Designing a minibinder against a U-box protein from Streblomastix strix

The target was a U-box domain-containing protein from Streblomastix strix, and the sequence used here may represent just one domain of it. The site in question was made up of loops and neighboring helical surface, with a mix of nonpolar, polar and charged side chains.

Target sequence: MNEGFICPITQEIMVDPVIAEDGISYEREAIVDWLKVNKTSPITRQRMSGRLQPDLELKKKIEYKN

The starting design was a minibinder of 79 residues: MKKKKKKKARRKAEKRNKILLPAMEALYINFLKTDGDKEDKEFVAEKFKKLEEYYDSGQYEEFRELYREFRRFLRRRRR

Predicted starting complex, target first:
Amino acid sequence: MNEGFICPITQEIMVDPVIAEDGISYEREAIVDWLKVNKTSPITRQRMSGRLQPDLELKKKIEYKN
Amino acid sequence: MKKKKKKKARRKAEKRNKILLPAMEALYINFLKTDGDKEDKEFVAEKFKKLEEYYDSGQYEEFRELYREFRRFLRRRRR
Repeated sequence: MNEGFICPITQEIMVDPVIAEDGISYEREAIVDWLKVNKTSPITRQRMSGRLQPDLELKKKIEYKN
Repeated sequence: MKKKKKKKARRKAEKRNKILLPAMEALYINFLKTDGDKEDKEFVAEKFKKLEEYYDSGQYEEFRELYREFRRFLRRRRR
């Protein structure tokens, strides 16, 4: 299984991956919930905003592979 | 006896759980803010305590299994 397909927060294959300001992709609902309480990256611990961009390239890779 | 592969897997699980515990805490805090049933809040508190126990004792697979189940439970009980 490709580790890049697994959300760091949910520990499951992403369905709606989004890129956060730390450059890391997460499941949208998981990073949104995280950012409601923590204004930091789960990985780097650096502060980041709630700006999220869809990771369409990753979503295509996940859907094609599975 | 000891393999580089096993040590790498342990470090990966430890790093993972350092992310997952605060992620569960975030969901747990949000759950407590609802007008939920007192019995549900006590049940959730017991589960979070169990998760912390697995974290502290280094039971990485039990932690991950409980984390995924508990996360699904909290999400379904949220709107």

A script chose the replacements, and each variant was compared with the parent sequence, meaning the best design up to that point. All replacements were in the binder. Every structure described here, and every gain, loss or tie, was computed rather than measured.

The first variant was L20->F, in helix 1. The starting design could not be placed reliably on the target, so L20 had no known partners. When it came to this replacement, predicted binding got worse. The larger aromatic side chain did not produce a dependable placement either, leaving no contacts to explain the decline.

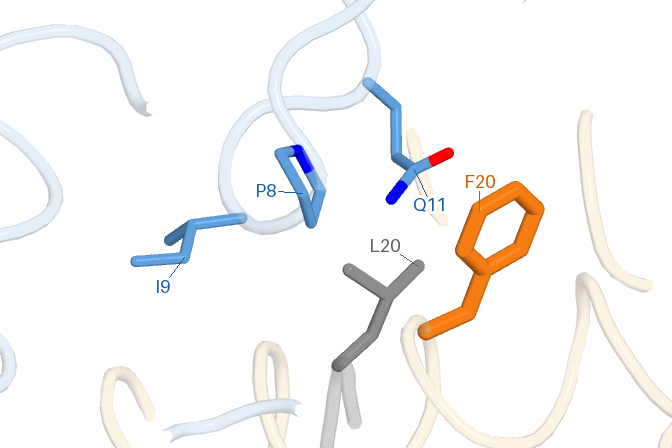
L20->F near target P8, I9 and Q11, with the old side chain in gray, the new one in orange and the target residues in blue. These views use one predicted model apiece and draw its polar contacts as dashes; a bond that most other predictions lack is treated as absent in the text.

R71->K exchanged one positive side chain for another in helix 3, again with no known contacts to start from. Following this replacement, the target was predicted to be bound less well than by the parent sequence. How the two proteins met remained uncertain, and R71 stayed.

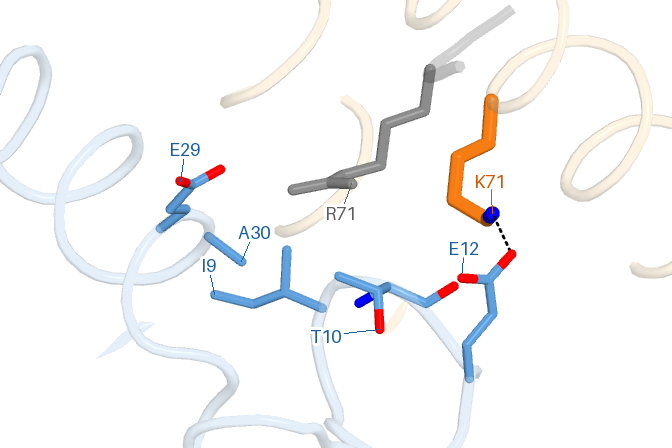
R71->K with target I9, T10, E12, E29 and A30.

A23->E/Y67->F added a negative charge to helix 1 and removed a hydroxyl from helix 3. Neither old residue could yet be assigned a partner. This variant probably bound the target worse, according to the prediction. With no trustworthy arrangement to inspect, the blame could not be divided between the two replacements.

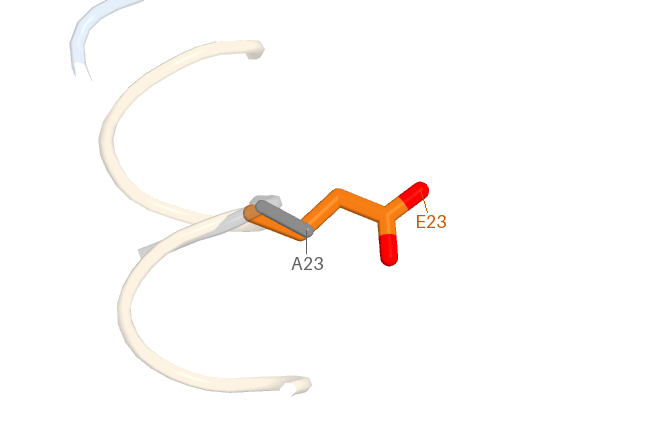
A23->E, with the old binder laid onto the new pose and no target residue close enough to draw.

R71->Q/R75->L removed two positive charges from helix 3, at positions whose contacts were likewise unknown. With this pair, computed binding got worse. The binder still had no settled position on the target, and the starting design remained the parent sequence.

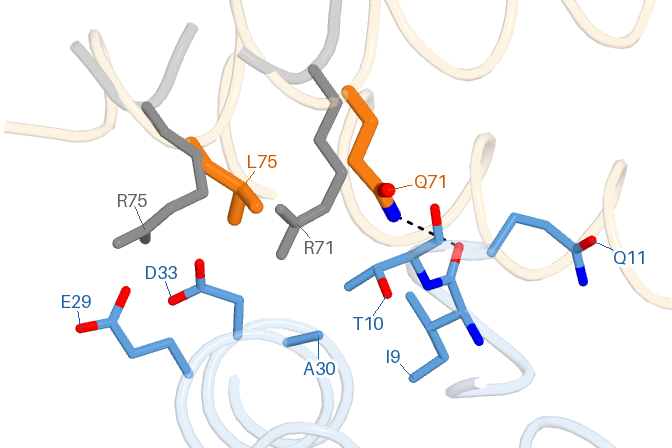
R71->Q/R75->L with target I9, T10, Q11, E29, A30 and D33.

R68->N replaced another helix 3 arginine of unknown role with a short, neutral amide. Following this replacement, the target was expected to be bound better than by the parent sequence. The binder now took up a credible position, with helices 1 and 3 facing the site. N68 itself made no lasting contact with the target, so its interactions did not explain the gain. This variant became the parent sequence.

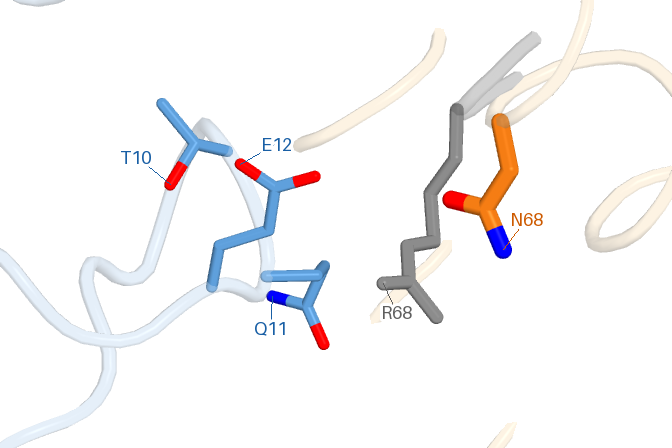
R68->N with target T10, Q11 and E12.

R71->Y put an aromatic ring in helix 3 where the arginine had rested against target T10. The variant was modelled as a probably weaker binder. Its placement on the target became unreliable, so nothing could be said about what the tyrosine touched, and it was dropped.

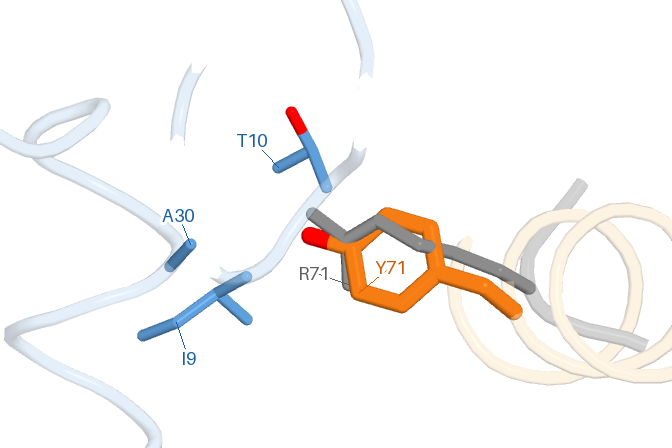
R71->Y with target I9, T10 and A30.

A23->I/L27->F/N68->Q changed both contacting helices. In helix 1, A23 had leaned on target W34 and L27 on target D33, while N68 had no regular partner. When it came to this trio, predicted binding got better, and all three replacements were carried forward.

I23 reached target I9, W34 and P42, and F27 lay against target D33, W34 and V37. Q68 touched target Q11 and hydrogen bonded to its backbone. The binder also shifted: its N30 met target V37, its R72 formed a salt bridge with target E12, and its R75 settled against target E29. In exchange, binder I19, L20 and P22 let go of target I43, I9 and W34, respectively. Larger nonpolar side chains plausibly covered the greasy patch around target W34 more fully, though no single replacement could take the credit.

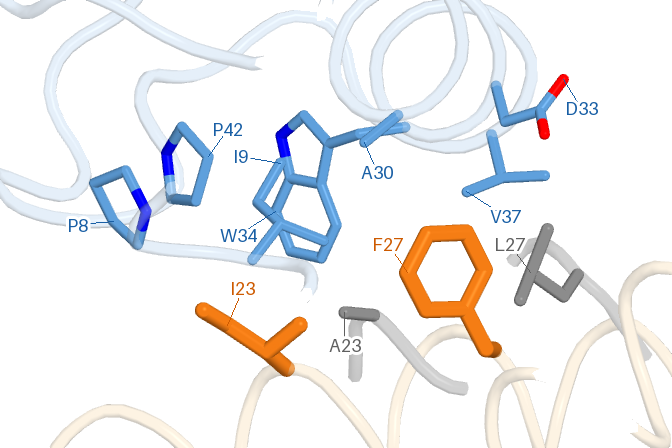
A23->I/L27->F with target P8, I9, A30, D33, W34, V37 and P42.

K12->S/F27->M/R75->Y altered three interface residues. K12, in helix 1, had formed a salt bridge with target E3, F27 had covered target D33, W34 and V37, and R75 had paired with target E29. Following these replacements, the target was predicted to be bound worse than by the parent sequence. Neither S12 nor M27 held a consistent contact, while Y75 stayed against target E29 with a hydrogen bond in place of the salt bridge. Losing the ring at position 27 or the charge pairs could have accounted for the decline.

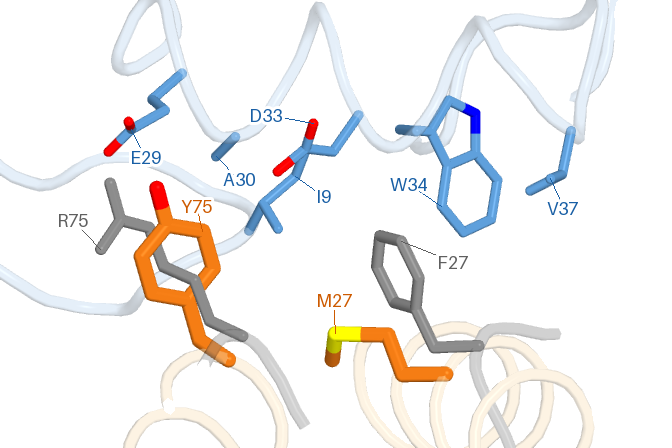
F27->M/R75->Y with target I9, E29, A30, D33, W34 and V37.

F27->L/R75->N shrank both the ring lying across target D33, W34 and V37 and the arginine paired with target E29. By the prediction, this variant probably bound less well. L27 retained only target W34, and N75 merely grazed target D33. A new hydrogen bond from binder R64 to target Q11 evidently did not compensate. Reduced coverage at position 27 was again a likely cause, although it had not been tested alone.

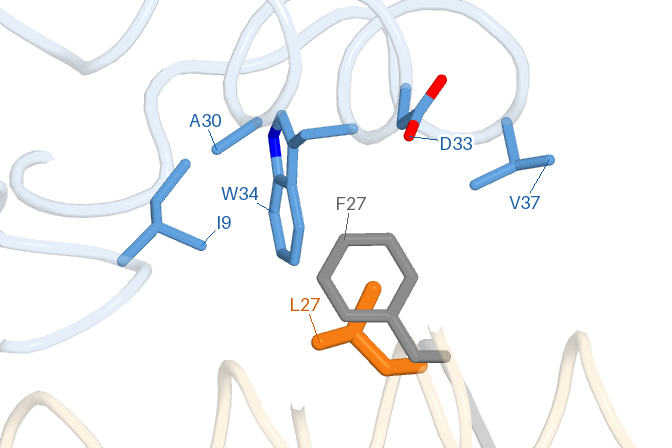
F27->L with target I9, A30, D33, W34 and V37.

R16->V/I23->L/N30->F fell entirely within helix 1. R16 had touched target Q11, I23 had sat among target I9, W34 and P42, and N30 had met target V37. With these three replacements, computed binding got far worse. The variant could not be positioned with any certainty. A changed shape at position 23, crowding at 30 or valine's poor fit to helices at 16 might each have contributed, but there were no contacts to decide among them.

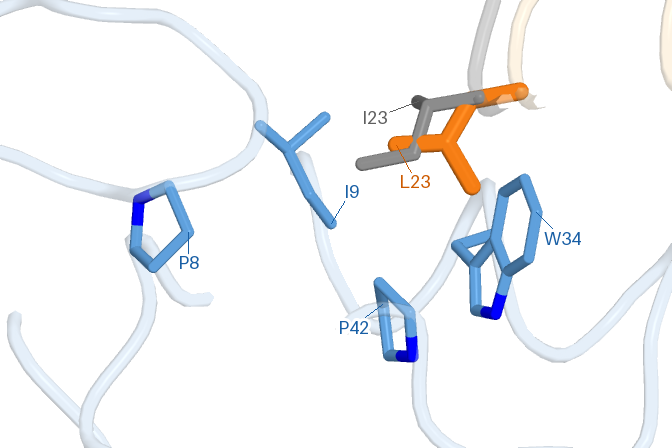
I23->L with target P8, I9, W34 and P42.

R64->L replaced a helix 3 arginine that had only brushed target Q11. Following this replacement, the target was expected to be bound better than by the parent sequence. L64 made fuller contact with target Q11. Glutamine has a nonpolar stretch beneath its polar tip, and a compact, helix-friendly leucine may have fitted against it better than a long, mobile arginine did. L64 was kept.

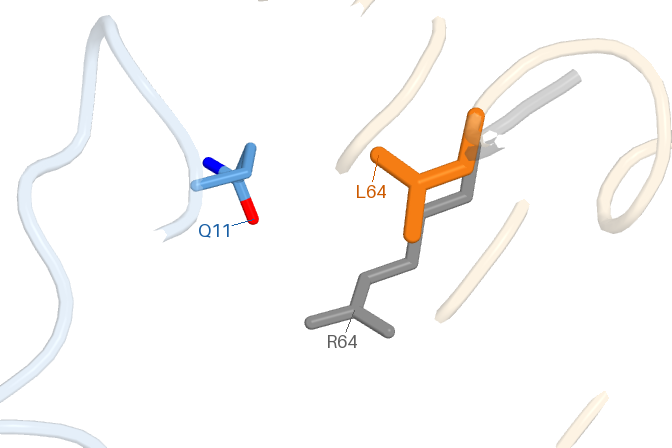
R64->L beside target Q11.

I23->E/Y67->S changed the isoleucine that contacted target I9, W34 and P42, along with the tyrosine that hydrogen bonded to the backbone of target I9. This variant probably bound far worse, judging by the prediction, and no reliable complex emerged. Pressing a charge into a nonpolar patch is generally costly, and serine has much less reach than tyrosine, so either replacement could have undone the interface.

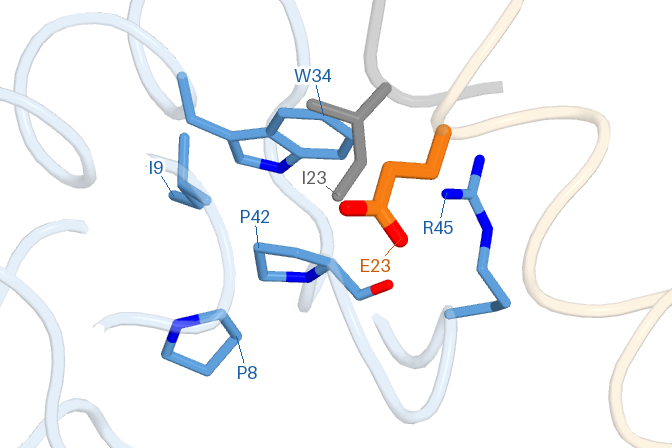
I23->E with target P8, I9, W34, P42 and R45.

Y67->F, this time alone, took only the hydroxyl from the residue bonded to the target I9 backbone. When it came to this replacement, predicted binding got worse. The hydrogen bond disappeared, and F67 hardly reached target I9. Because the ring was preserved, this was good evidence that the hydroxyl helped anchor helix 3. Y67 stayed.

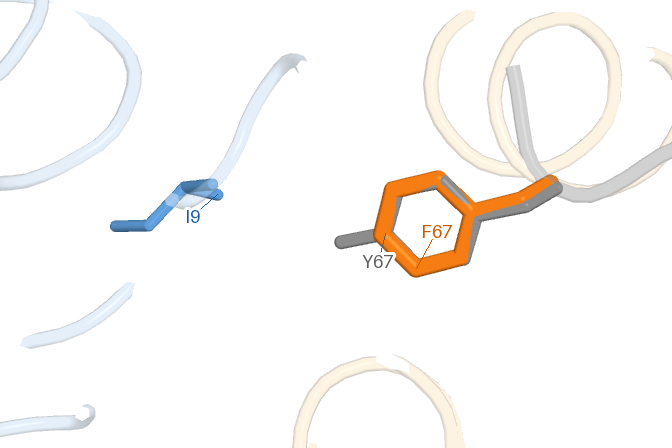
Y67->F beside target I9.

R75->V removed the arginine that lay against target E29 and formed a salt bridge with it. Following this replacement, the target was predicted to be bound about as well as by the parent sequence. V75 just skimmed target D33, and binder R71 lost its own salt bridge to target E29 too. Those charge pairs apparently added little net benefit, as often happens where water competes for the charges. The parent sequence was unchanged.

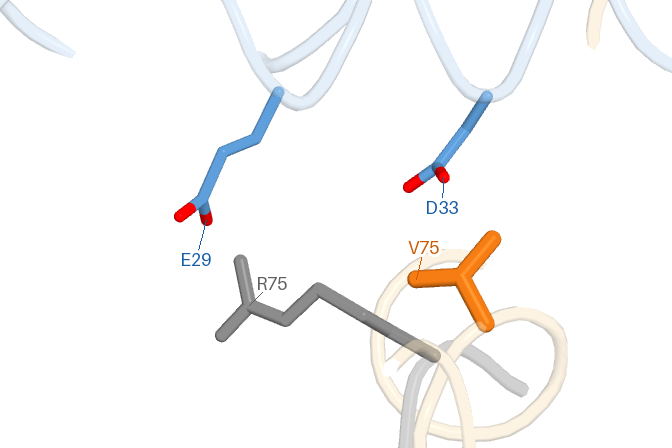
R75->V with target E29 and D33.

Q68->R/R71->Y changed neighboring turns of helix 3. Q68 had hydrogen bonded to the backbone of target Q11, while R71 had touched target T10 and paired with target E29. The variant was modelled as a probably stronger binder, and it became the parent sequence.

R68 preserved the backbone hydrogen bond and lay along target Q11 and E12. Y71 gave up the salt bridge and covered target I9 and T10. Binder Y67 also drew against target I9 and Q11, although binder I23 lost touch with target I9. Closer packing around this target loop was a likely reason for the gain. Earlier, R71->Y alone had hurt and removing R68 had helped, so the value of these residues seemed to depend on each other or on the replacements made in between.

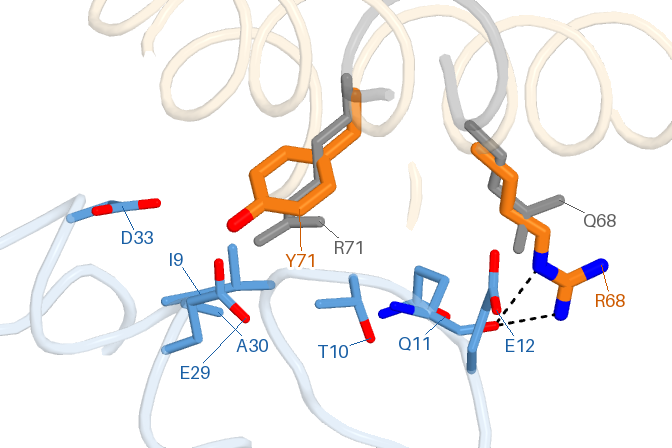
Q68->R/R71->Y with target I9, T10, Q11, E12, E29, A30 and D33.

K2->P/Y28->V/R75->K spanned the binder. K2, in the opening loop, and Y28, in helix 1, had no persistent target contacts, and R75 by now only grazed target E29. With this combination, computed binding got better, and all three were kept. K75 formed a salt bridge with target E29, while P2 and V28 remained without steady partners. The restored bridge may have helped, but given the tie for R75->V, effects of the other two replacements on the binder's own structure were also plausible.

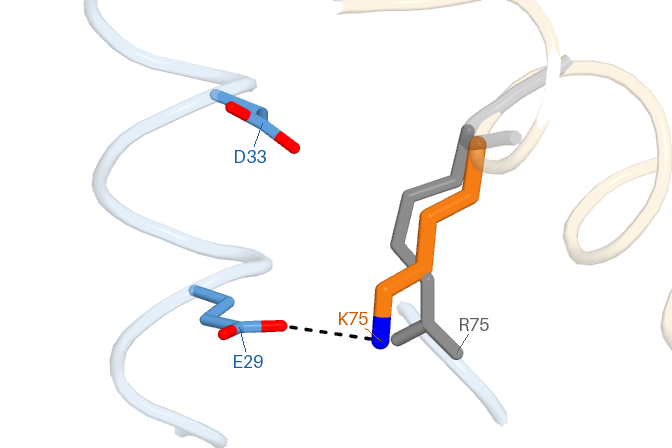
R75->K with target E29 and D33.

N30->I/R68->K/R78->Y changed three contacting residues. N30 had rested on target V37, R68 had bonded to the target Q11 backbone while lying along Q11 and E12, and R78, in the binder's tail, had touched target D33. Following these replacements, the target was expected to be bound far worse than by the parent sequence. The binder no longer had a dependable position. Lysine may have failed to reproduce arginine's hydrogen bonding, but this was also the second steep drop involving a bulky nonpolar residue at position 30, so the cause stayed open.

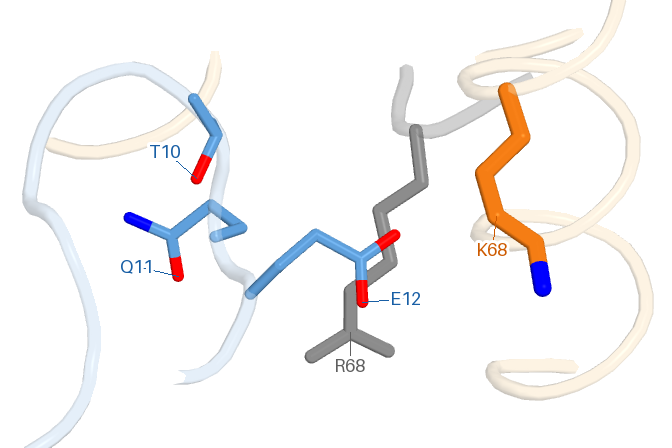
R68->K with target T10, Q11 and E12, shown with the variant laid onto the earlier design's pose.

F63->A removed a large ring from helix 3 at a position with no stable target contact. According to the prediction, this variant probably bound worse, and F63 was retained. A63 did not engage the target either, so the interface offered no explanation. The phenylalanine may have supported the binder's own fold.

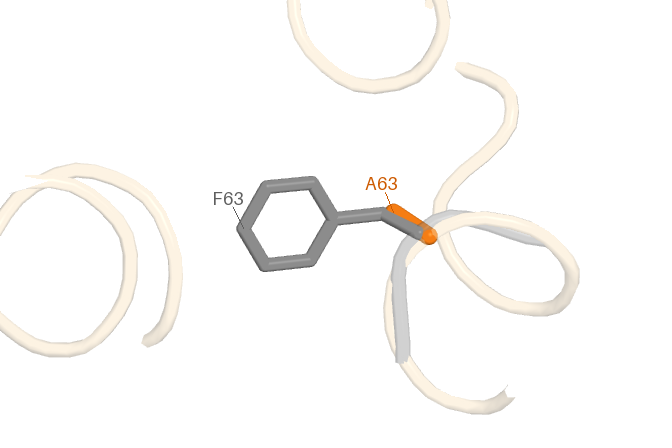
F63->A, with no target residue close enough to draw.

The best design overall was the one produced by K2->P/Y28->V/R75->K. It also carried A23->I, L27->F, R64->L and R71->Y, while position 68 had passed through asparagine and glutamine and returned to arginine. It was predicted to bind far better than the starting design, with a confidently modelled interface.

Final sequence: MPKKKKKKARRKAEKRNKILLPIMEAFVINFLKTDGDKEDKEFVAEKFKKLEEYYDSGQYEEFLELYREFYRFLKRRRR

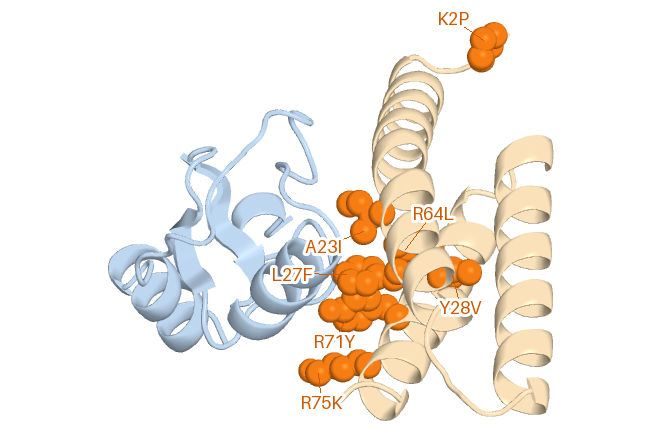
The whole final complex, with the target in pale blue, the binder in pale orange and the side chains that differ from the start as orange spheres.

The predictions favored a binder that held this target with two helices. On helix 1, they favored isoleucine at position 23 and phenylalanine at 27, which together with binder A26 covered the nonpolar patch formed by target I9, W34, V37 and P42. Binder N30 sat against target V37, and binder R16 and L20 against target Q11.

On helix 3, they favored side chains that wrapped the target loop from I9 to E12. The clearest cases, each tested alone, were leucine at 64 against target Q11 and tyrosine at 67, with its hydrogen bond to the target I9 backbone. Arginine at 68, bonded to the target Q11 backbone, and tyrosine at 71, over target I9 and T10, were favored as a pair. Around this core, binder K12, R72 and K75 matched target E3, E12 and E29, though the charge at 75 had appeared dispensable in an earlier parent sequence.

The predictions argued against removing the hydroxyl at binder position 67 or the ring at 63. With less certainty, since these replacements came in groups, they also argued against a negative charge at 23, a smaller nonaromatic residue at 27, nonpolar bulk at 30 and lysine at 68. Overall, they favored well-fitted nonpolar cover around target W34, combined with close packing and backbone hydrogen bonds along the target loop from I9 to E12.